# A nanobody against a Rhodobacterales racemase, mutant by mutant

The target is an amino acid racemase from Rhodobacterales, a type of enzyme that interconverts the mirror-image forms of amino acids. The nanobody's site consists of a short strand and nearby loops, flanked by helices. It offers hydrophobic side chains, exposed backbone and several charged groups.

Target sequence: MNTPRPIGILGGMGPEATVLMMQRIISCTPAARDQDHIQLLVDSNPQVPSRIDHLIRRTGPDPAPVLAGMAQQLETMGARALVMPCNTAHFYAPAITAACGIPLISMIEVVPDAIKASGLPVRKVGILASPAVRMTGIYDAPARSRGLAPLYCADEDEVLDLIQTIKAEGVTDASRQRLALLAAGLQAEGAECLVTACTEFSLLFDGLEADIPAFDALNETCRAVVDFAMQDLRTG

Starting nanobody: EVQLVESGGGLVQPGRSLTLSCAASGFTFSDHLTGWYRQAPGKQRELVAAINGDRTYYADSVKGRFTISRDNAKNSIYLQMNSLRPEDTALYYCAAFFYKESRAYWGQGTQVTVSS

Predicted starting complex, target first:
């Protein structure tokens, strides 16, 4: 085996997050030439039904059958593992893994694993994410099974407003300061490390001024993708 | 190679002061979240103080007694420990967190013993 294993991306949730994941996989890949990079098989499908509508508003079609179909197609194309650049979509992970024979590199498993592998002696994890992540509880069991306790921002209106502002205006010094204040709030509530777990906050991650260690869900997932794709690569 | 070397630990009487030092090689302290952790016998390692840019953090148990500082020219951080108590007895570790790797790097630790 002298090439990386192909990776399937269940994308379009949103389309911009899909592009960002591809970019960060490229950035994480140790490569001198194009053929050192990972084959990415991408289904950027913005027609996947709304996760928020189905889970939170309790309306609209179930995304699970669409996601399962996408997983089967990517496996047929030769993907050796799947990944989703969407935290909330991991609510449907059981349907995805039941639909195919290849593993899902799951953000909600990868992030708690990365915290444990970091060598940090932390238990309380402050999660900077949309309120949908708290409401669906997708990090709760994976974190608890690793001895971690999620904490979420108390001011959910500020979180939503900040996400909307970043979408509209992009990254600004003001948005960095607002995210830093949310992070300080989590630290004041006992967070010993932080996780950015939405695309808008991932854009701010490199400049995050925090007093405690921080992890980005997208970055950690991309590292896990590269590790998987390169696992058996040997010269000769 | 990333290395962190602590010094300055020792045996001191309650109420006295001690300064811990940590010198780094292979990276620049000012570019990272860095700080001091401690581990008492039979307990989990805990954050004591941290410095990131101009910002500092202190655990409640040491606020007002301990001061973290950084000397960029010497690529070192310090922990000034005043009004030491027996419960401050621990192995003290210097640490730096590398965001790009999501990894903490540790020194070997320096023992502080406060004898009552």
């Amino acid at each position: 085996m002298n090439t990386p294993r192909p990776i399937g991306i269940l994308g379009g949730m949103g389309p911009e997050a899909t592009v960002l994941m591809m970019q960060r996989i490229i950035s994480c890949t140790p490569a001198a030439r194009d053929q050192d990079h990972i084959q990415l098989l991408v289904d950027s499908n913005p027609q996947v039904p709304s996760r928020i509508d189905h889970l939170i508003r309790r309306t609209g079609p179930d995304p699970a059958p669409v996601l399962a179909g996408m997983a089967q197609q990517l496996e047929t194309m030769g993907a050796r593992a799947l990944v989703m650049p969407c935290n909330t979509a991991h609510f449907y992970a059981p349907a995805i893994t039941a639909a195919c024979g290849i593993p899902l590199i799951s953000m909600i498993e990868v992030v708690p694993d990365a915290i444990k592998a970091s060598g940090l002696p932390v238990r309380k994890v402050g999660i900077l994410a949309s309120p949908a992540v708290r409401m669906t509880g997708i990090y709760d069991a994976p974190a608890r099974s690793r001895g971690l306790a999620p904490l979420y921002c108390a001011d959910e209106d500020e979180v939503l407003d900040l996400i909307q502002t970043i979408k509209a205006e992009g990254v600004t010094d003001a948005s960095r300061q607002r995210l830093a204040l949310l992070a300080a709030g989590l630290q004041a509530e006992g967070a010993e490390c932080l996780v950015t777990a939405c695309t808008e906050f991932s854009l701010l991650f490199d400049g995050l001024e925090a007093d405690i260690p921080a992890f980005d869900a997208l970055n950690e997932t991309c590292r896990a993708v590269v590790d998987f794709a390169m696992q058996d690569l040997r010269t000769g | 190679e990333v290395q962190l070397v602590e010094s300055g630990g020792g045996l001191v009487q309650p109420g006295r002061s001690l300064t811990l030092s940590c010198a780094a090689s292979g990276f620049t302290f000012s570019d990272h979240l860095t700080g001091w952790y401690r581990q008492a016998p039979g307990k989990q390692r805990e954050l004591v103080a941290a410095i990131n840019g101009d910002r500092t953090y202190y655990a409640d148990s040491v606020k007002g007694r301990f001061t973290i500082s950084r000397d960029n020219a010497k690529n070192s951080i310090y922990l000034q420990m005043n009004s030491l108590r027996p419960e401050d007895t621990a192995l003290y570790y210097c640490a730096a967190f590398f965001y790009k790797e999501s990894r903490a790097y540790w020194g070997q630790g320096t023992q502080v013993t406060v004898s009552s």

All structures and binding effects described here are computed, not measured. Numbering runs sequentially along each chain, without an antibody scheme, and every residue mentioned with a number above 116 belongs to the target.

In the starting model, the nanobody's CDR1 and CDR2 loops meet the target loop from A210 to P213. CDR3 covers the strand at A214 and F215 and reaches the neighboring helices, while framework residues Y37, R45 and W106 gather around target P121. Each mutant is compared with the parent sequence, meaning the best design up to that point.

## CDR2 and the target's exposed backbone

N52R, in CDR2, is far superior by the score. The asparagine hydrogen-bonds to the backbone of target A210, whereas the arginine reaches that of L208. Elsewhere, nanobody Y99 gains a hydrogen bond to the backbone of target I212. A long, positively charged donor plausibly suits this loop, which carries the acidic E209 and D211. N52R becomes part of the parent sequence.

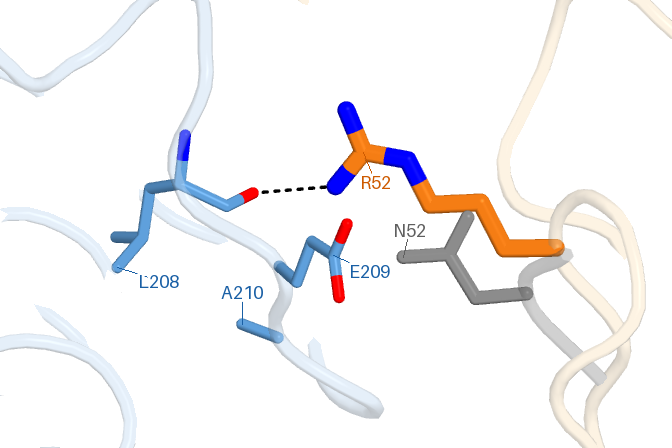
N52R beside target L208, E209 and A210, with the old side chain in gray, the new one in orange and target residues in blue. Throughout, dashed lines are the polar contacts of just the one model drawn; the text follows the consensus of the predictions, so the two can differ.

## CDR3 across the strand

The CDR3 mutant S102Y is far inferior by the score. Serine rests against target F215 and hydrogen-bonds to E220 and R223 on the adjoining helix. With tyrosine, the complex cannot be modelled reliably, perhaps because the ring is too large for that space.

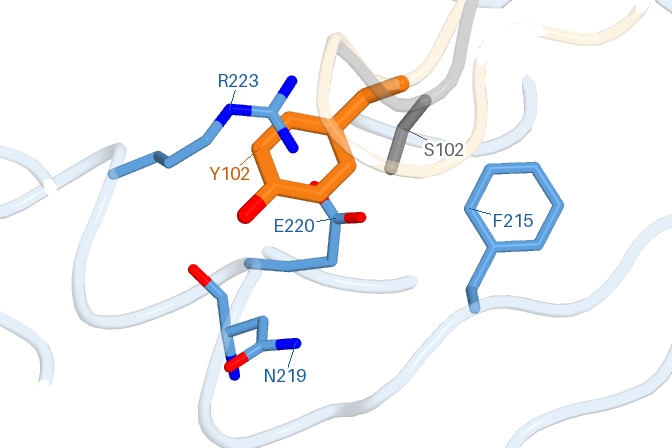
S102Y overlaid on the parent's pose, near target F215, N219, E220 and R223.

Y99F, also in CDR3, scores about level with the parent sequence. Removing the hydroxyl removes the hydrogen bond to the backbone of target I212, but the ring still lies against P213 and A214. That bond therefore seems to contribute little. The parent keeps its tyrosine.

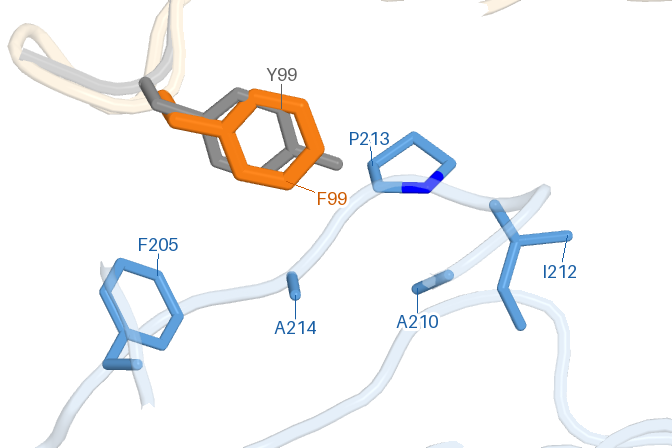
Y99F among target F205, A210, I212, P213 and A214.

With F97V, the design is inferior by a wide margin. This CDR3 phenylalanine covers a hydrophobic patch formed by target L120, P213 and F215. The valine mutant has no dependable predicted placement. Valine is also nonpolar, but probably too short to span the patch.

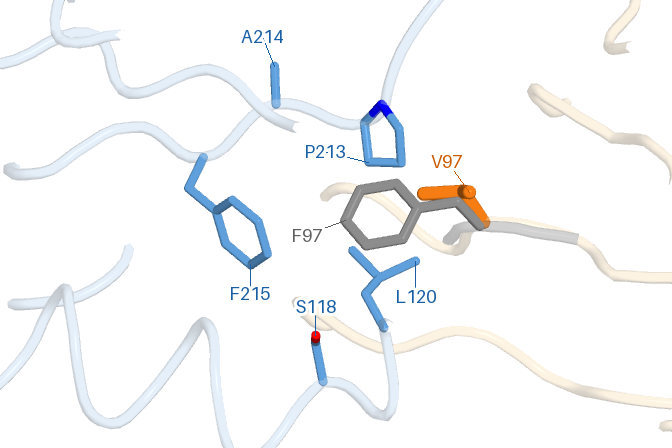
F97V placed on the parent's pose, with target L120, P213 and F215.

S102R gives a mutant that the score rates inferior. Arginine keeps contact with target F215 and forms a salt bridge with E220, but serine's hydrogen bonds give way to an arrangement that puts a positive charge beside target R223. Repulsion and extra bulk may outweigh the salt bridge: a new charge has to suit all its neighbors.

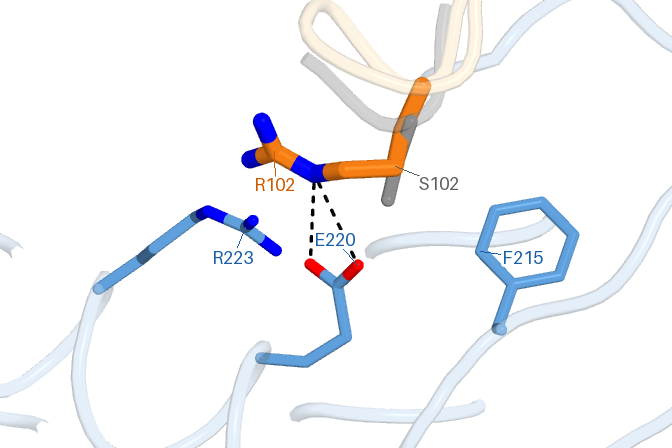
S102R next to target F215, E220 and R223.

## CDR1 against the target loop

L33E, in CDR1, is markedly inferior to the parent sequence. Leucine nestles against target D211, I212 and P213, while the glutamate mutant yields no trustworthy complex. A likely cause is that the carboxylate would face both nonpolar surface and the like charge of D211.

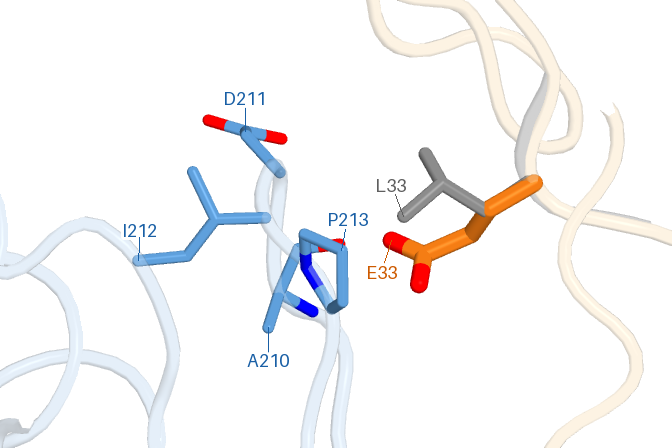
L33E superimposed on the parent's pose, alongside target D211, I212 and P213.

At the same position, L33V is inferior by the score. Valine still touches target I212 and P213 but no longer reaches D211. Nanobody R55 gains packing against D211, and Y99 loses its bond to the target backbone. Together, the mutants here suggest that both leucine's nonpolar character and its length matter, and L33 stays.

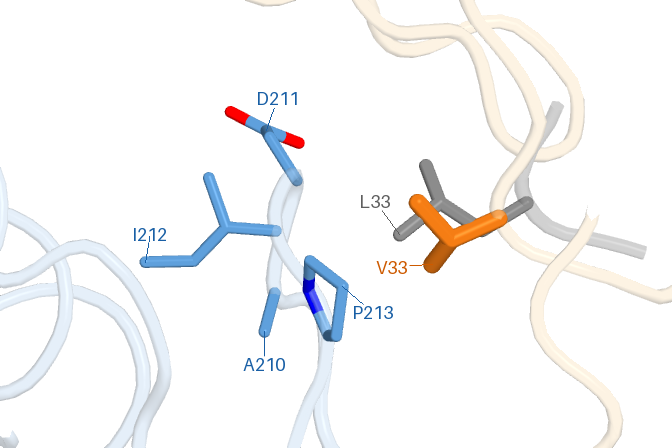
L33V with target A210, D211, I212 and P213.

## CDR3 beside the helices

R103Y, in CDR3, leaves the score essentially unchanged. Arginine only grazes target S118, and tyrosine sits more fully against it. The added contact at this edge of the site brings no clear predicted benefit, and the mutation is not carried forward.

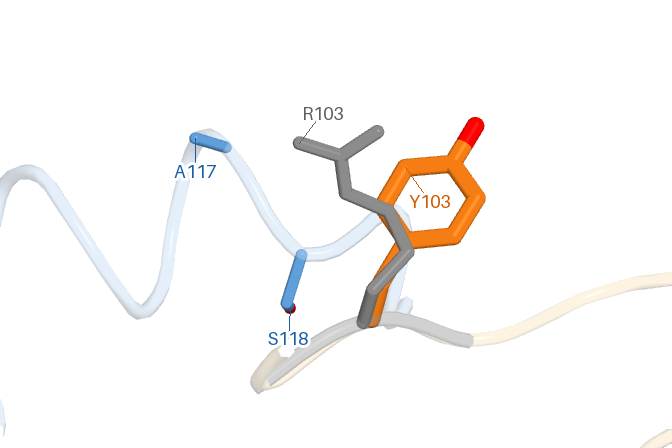
R103Y near target A117 and S118.

S102H comes out far inferior, and its position on the target is uncertain. Histidine can donate and accept hydrogen bonds, but its ring presumably cannot fit where serine's hydroxyl meets target E220 and R223.

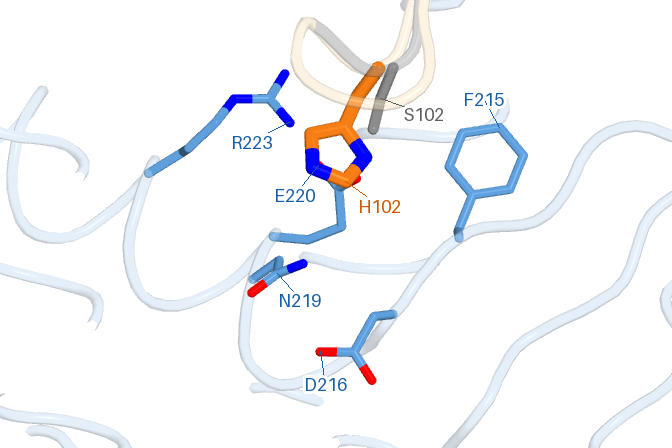
S102H overlaid on the parent's pose, with target F215, D216, E220 and R223.

## The CDR2 and CDR3 flanks

Back in CDR2, R52L is far inferior by the score. Leucine's side chain cannot reproduce arginine's hydrogen bond to the backbone of target L208, and no reliable complex emerges. Since asparagine and arginine both bond to this loop, the position appears to need a donor, with arginine the better one.

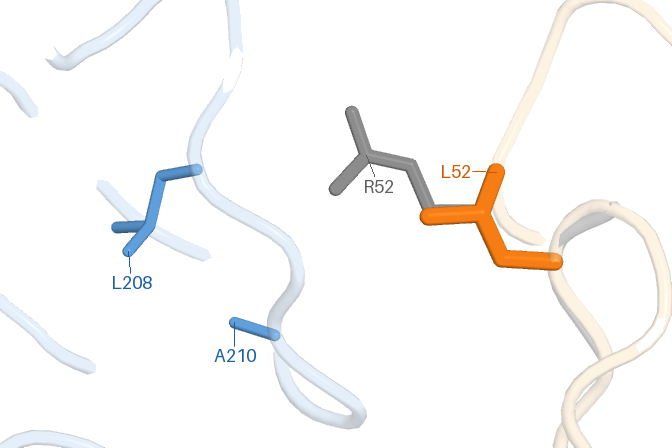
R52L set on the parent's pose, beside target L208 and A210.

The score ranks S102N, in CDR3, as greatly inferior. Even this modest polar replacement leaves the docking uncertain, so nothing shows it taking over serine's bonds to target E220 and R223. Tyrosine, arginine, histidine and asparagine are all larger than serine and all inferior, which points to a tight space. Arginine's flexibility and salt bridge may soften its penalty.

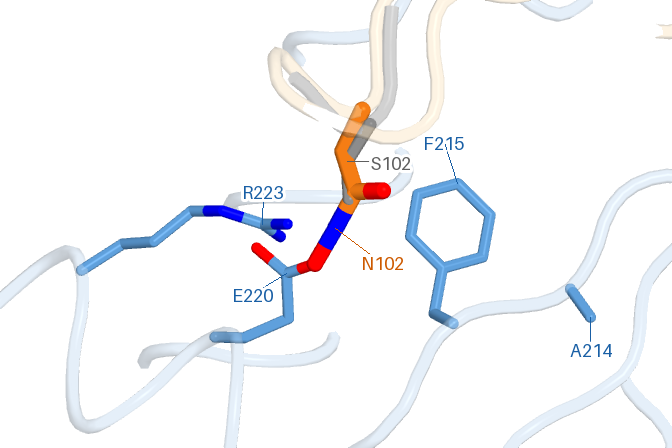
S102N amid target A214, F215, E220 and R223.

Next door, R103L is far inferior to the parent sequence, with no convincing modelled complex. The contacts do not explain this, since arginine scarcely meets target S118 and tyrosine is tolerated in its place. R103 is retained.

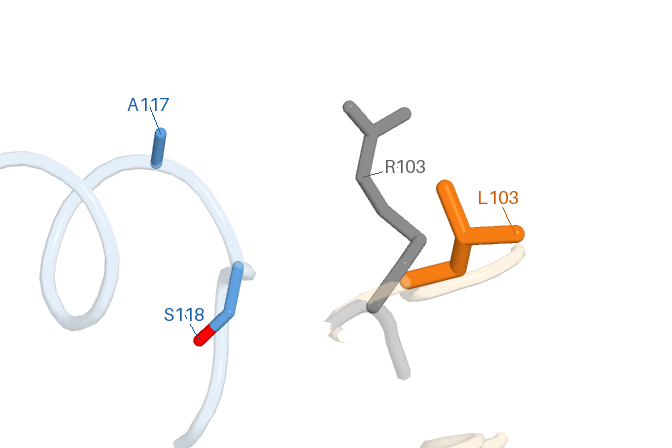
R103L beside target A117 and S118.

## Around the acidic loop

Y99Q, in CDR3, proves superior by the score. Tyrosine lies against target P213 and A214 and bonds to the backbone of I212. Glutamine instead rests on target F205 and hydrogen-bonds to its backbone. CDR2 gains contacts too: R52 leans on target E209, and R55 bonds to that residue's backbone.

Given that tyrosine and phenylalanine score alike, a slimmer, flexible amide may suit this spot better than a ring, perhaps also letting CDR2 settle against the loop. Y99Q joins N52R in the parent sequence.

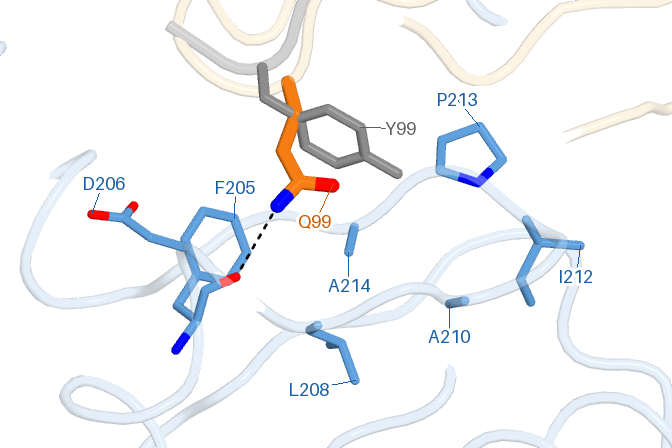
Y99Q surrounded by target F205, L208, I212, P213 and A214.

The CDR2 mutant Y57R is superior to this updated parent. Tyrosine only brushes target Q187, and arginine makes similarly faint contact with Q187, D211 and I212. Meanwhile, nanobody Q99 gains a hydrogen bond to the backbone of target L208, and R55 loses its packing against E209. Direct contact explains little, though a positive charge near D211 or the new Q99 bond could be responsible. Y57R is carried forward.

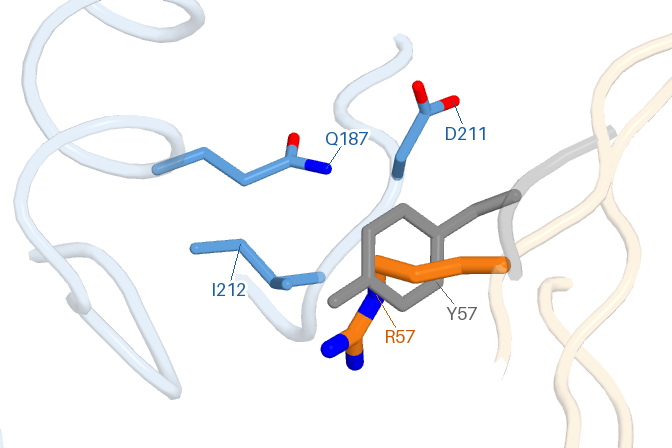
Y57R near target Q187, D211 and I212.

## The hydrophobic patch under CDR3

For F97I, the result is inferior by the score. Isoleucine keeps target L120 but loses P213 and F215. Nearby, nanobody A104 loses its backbone hydrogen bond with target S118, W106 shifts from P121 to L120, and K100 picks up contact with D206. As with valine, a smaller, branched side chain seems unable to replace the broad aromatic ring, so F97 remains.

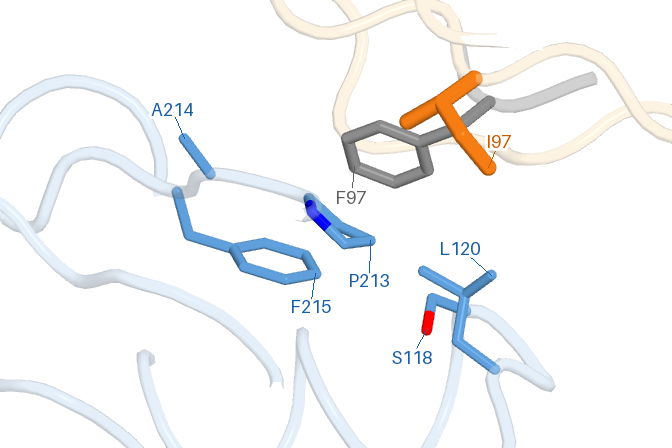
F97I with target S118, L120, P213, A214 and F215.

## The interface as a whole

The best design overall is N52R/Y57R/Y99Q. It is far superior to the starting nanobody by the score, and its interface is predicted with confidence.

Final nanobody: EVQLVESGGGLVQPGRSLTLSCAASGFTFSDHLTGWYRQAPGKQRELVAAIRGDRTRYADSVKGRFTISRDNAKNSIYLQMNSLRPEDTALYYCAAFFQKESRAYWGQGTQVTVSS

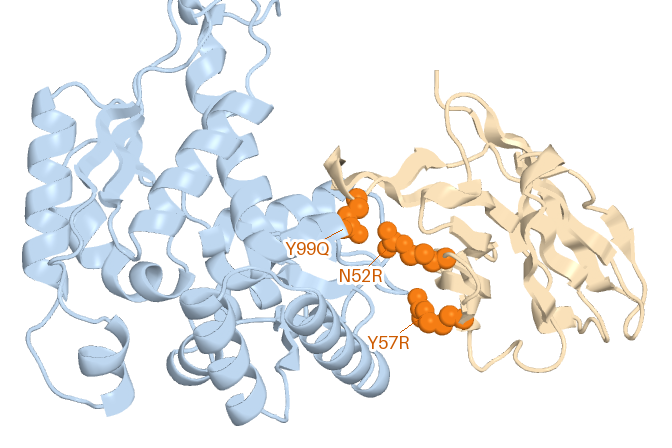
The final complex, with the target in pale blue, the nanobody in pale orange and the side chains of N52R/Y57R/Y99Q as orange spheres.

The predictions favor a hydrophobic center, with the nanobody's aromatic F97 over target L120, P213 and F215, and its L33 against D211, I212 and P213. Around that center, framework Y37 and W106 rest on target P121, while the backbones of K100 and A104 bond to target R223 and S118, respectively.

Along the acidic loop, they favor hydrogen-bond donors and positive charge. In the final model, nanobody R52 lies against target E209 and bonds to the backbone of A210, R55 forms a salt bridge with D211, and R57 adds charge nearby. The flexible amide of Q99 sits beside them, engaging the backbone of target F205 and L208. Next to target E220 and R223, the preference is for a small hydroxyl, supplied by S102.

The changes to avoid in the nanobody, according to the predictions, are larger side chains at 102, smaller aliphatic ones at 97, a shorter or acidic one at 33, and leucine at either 52 or 103.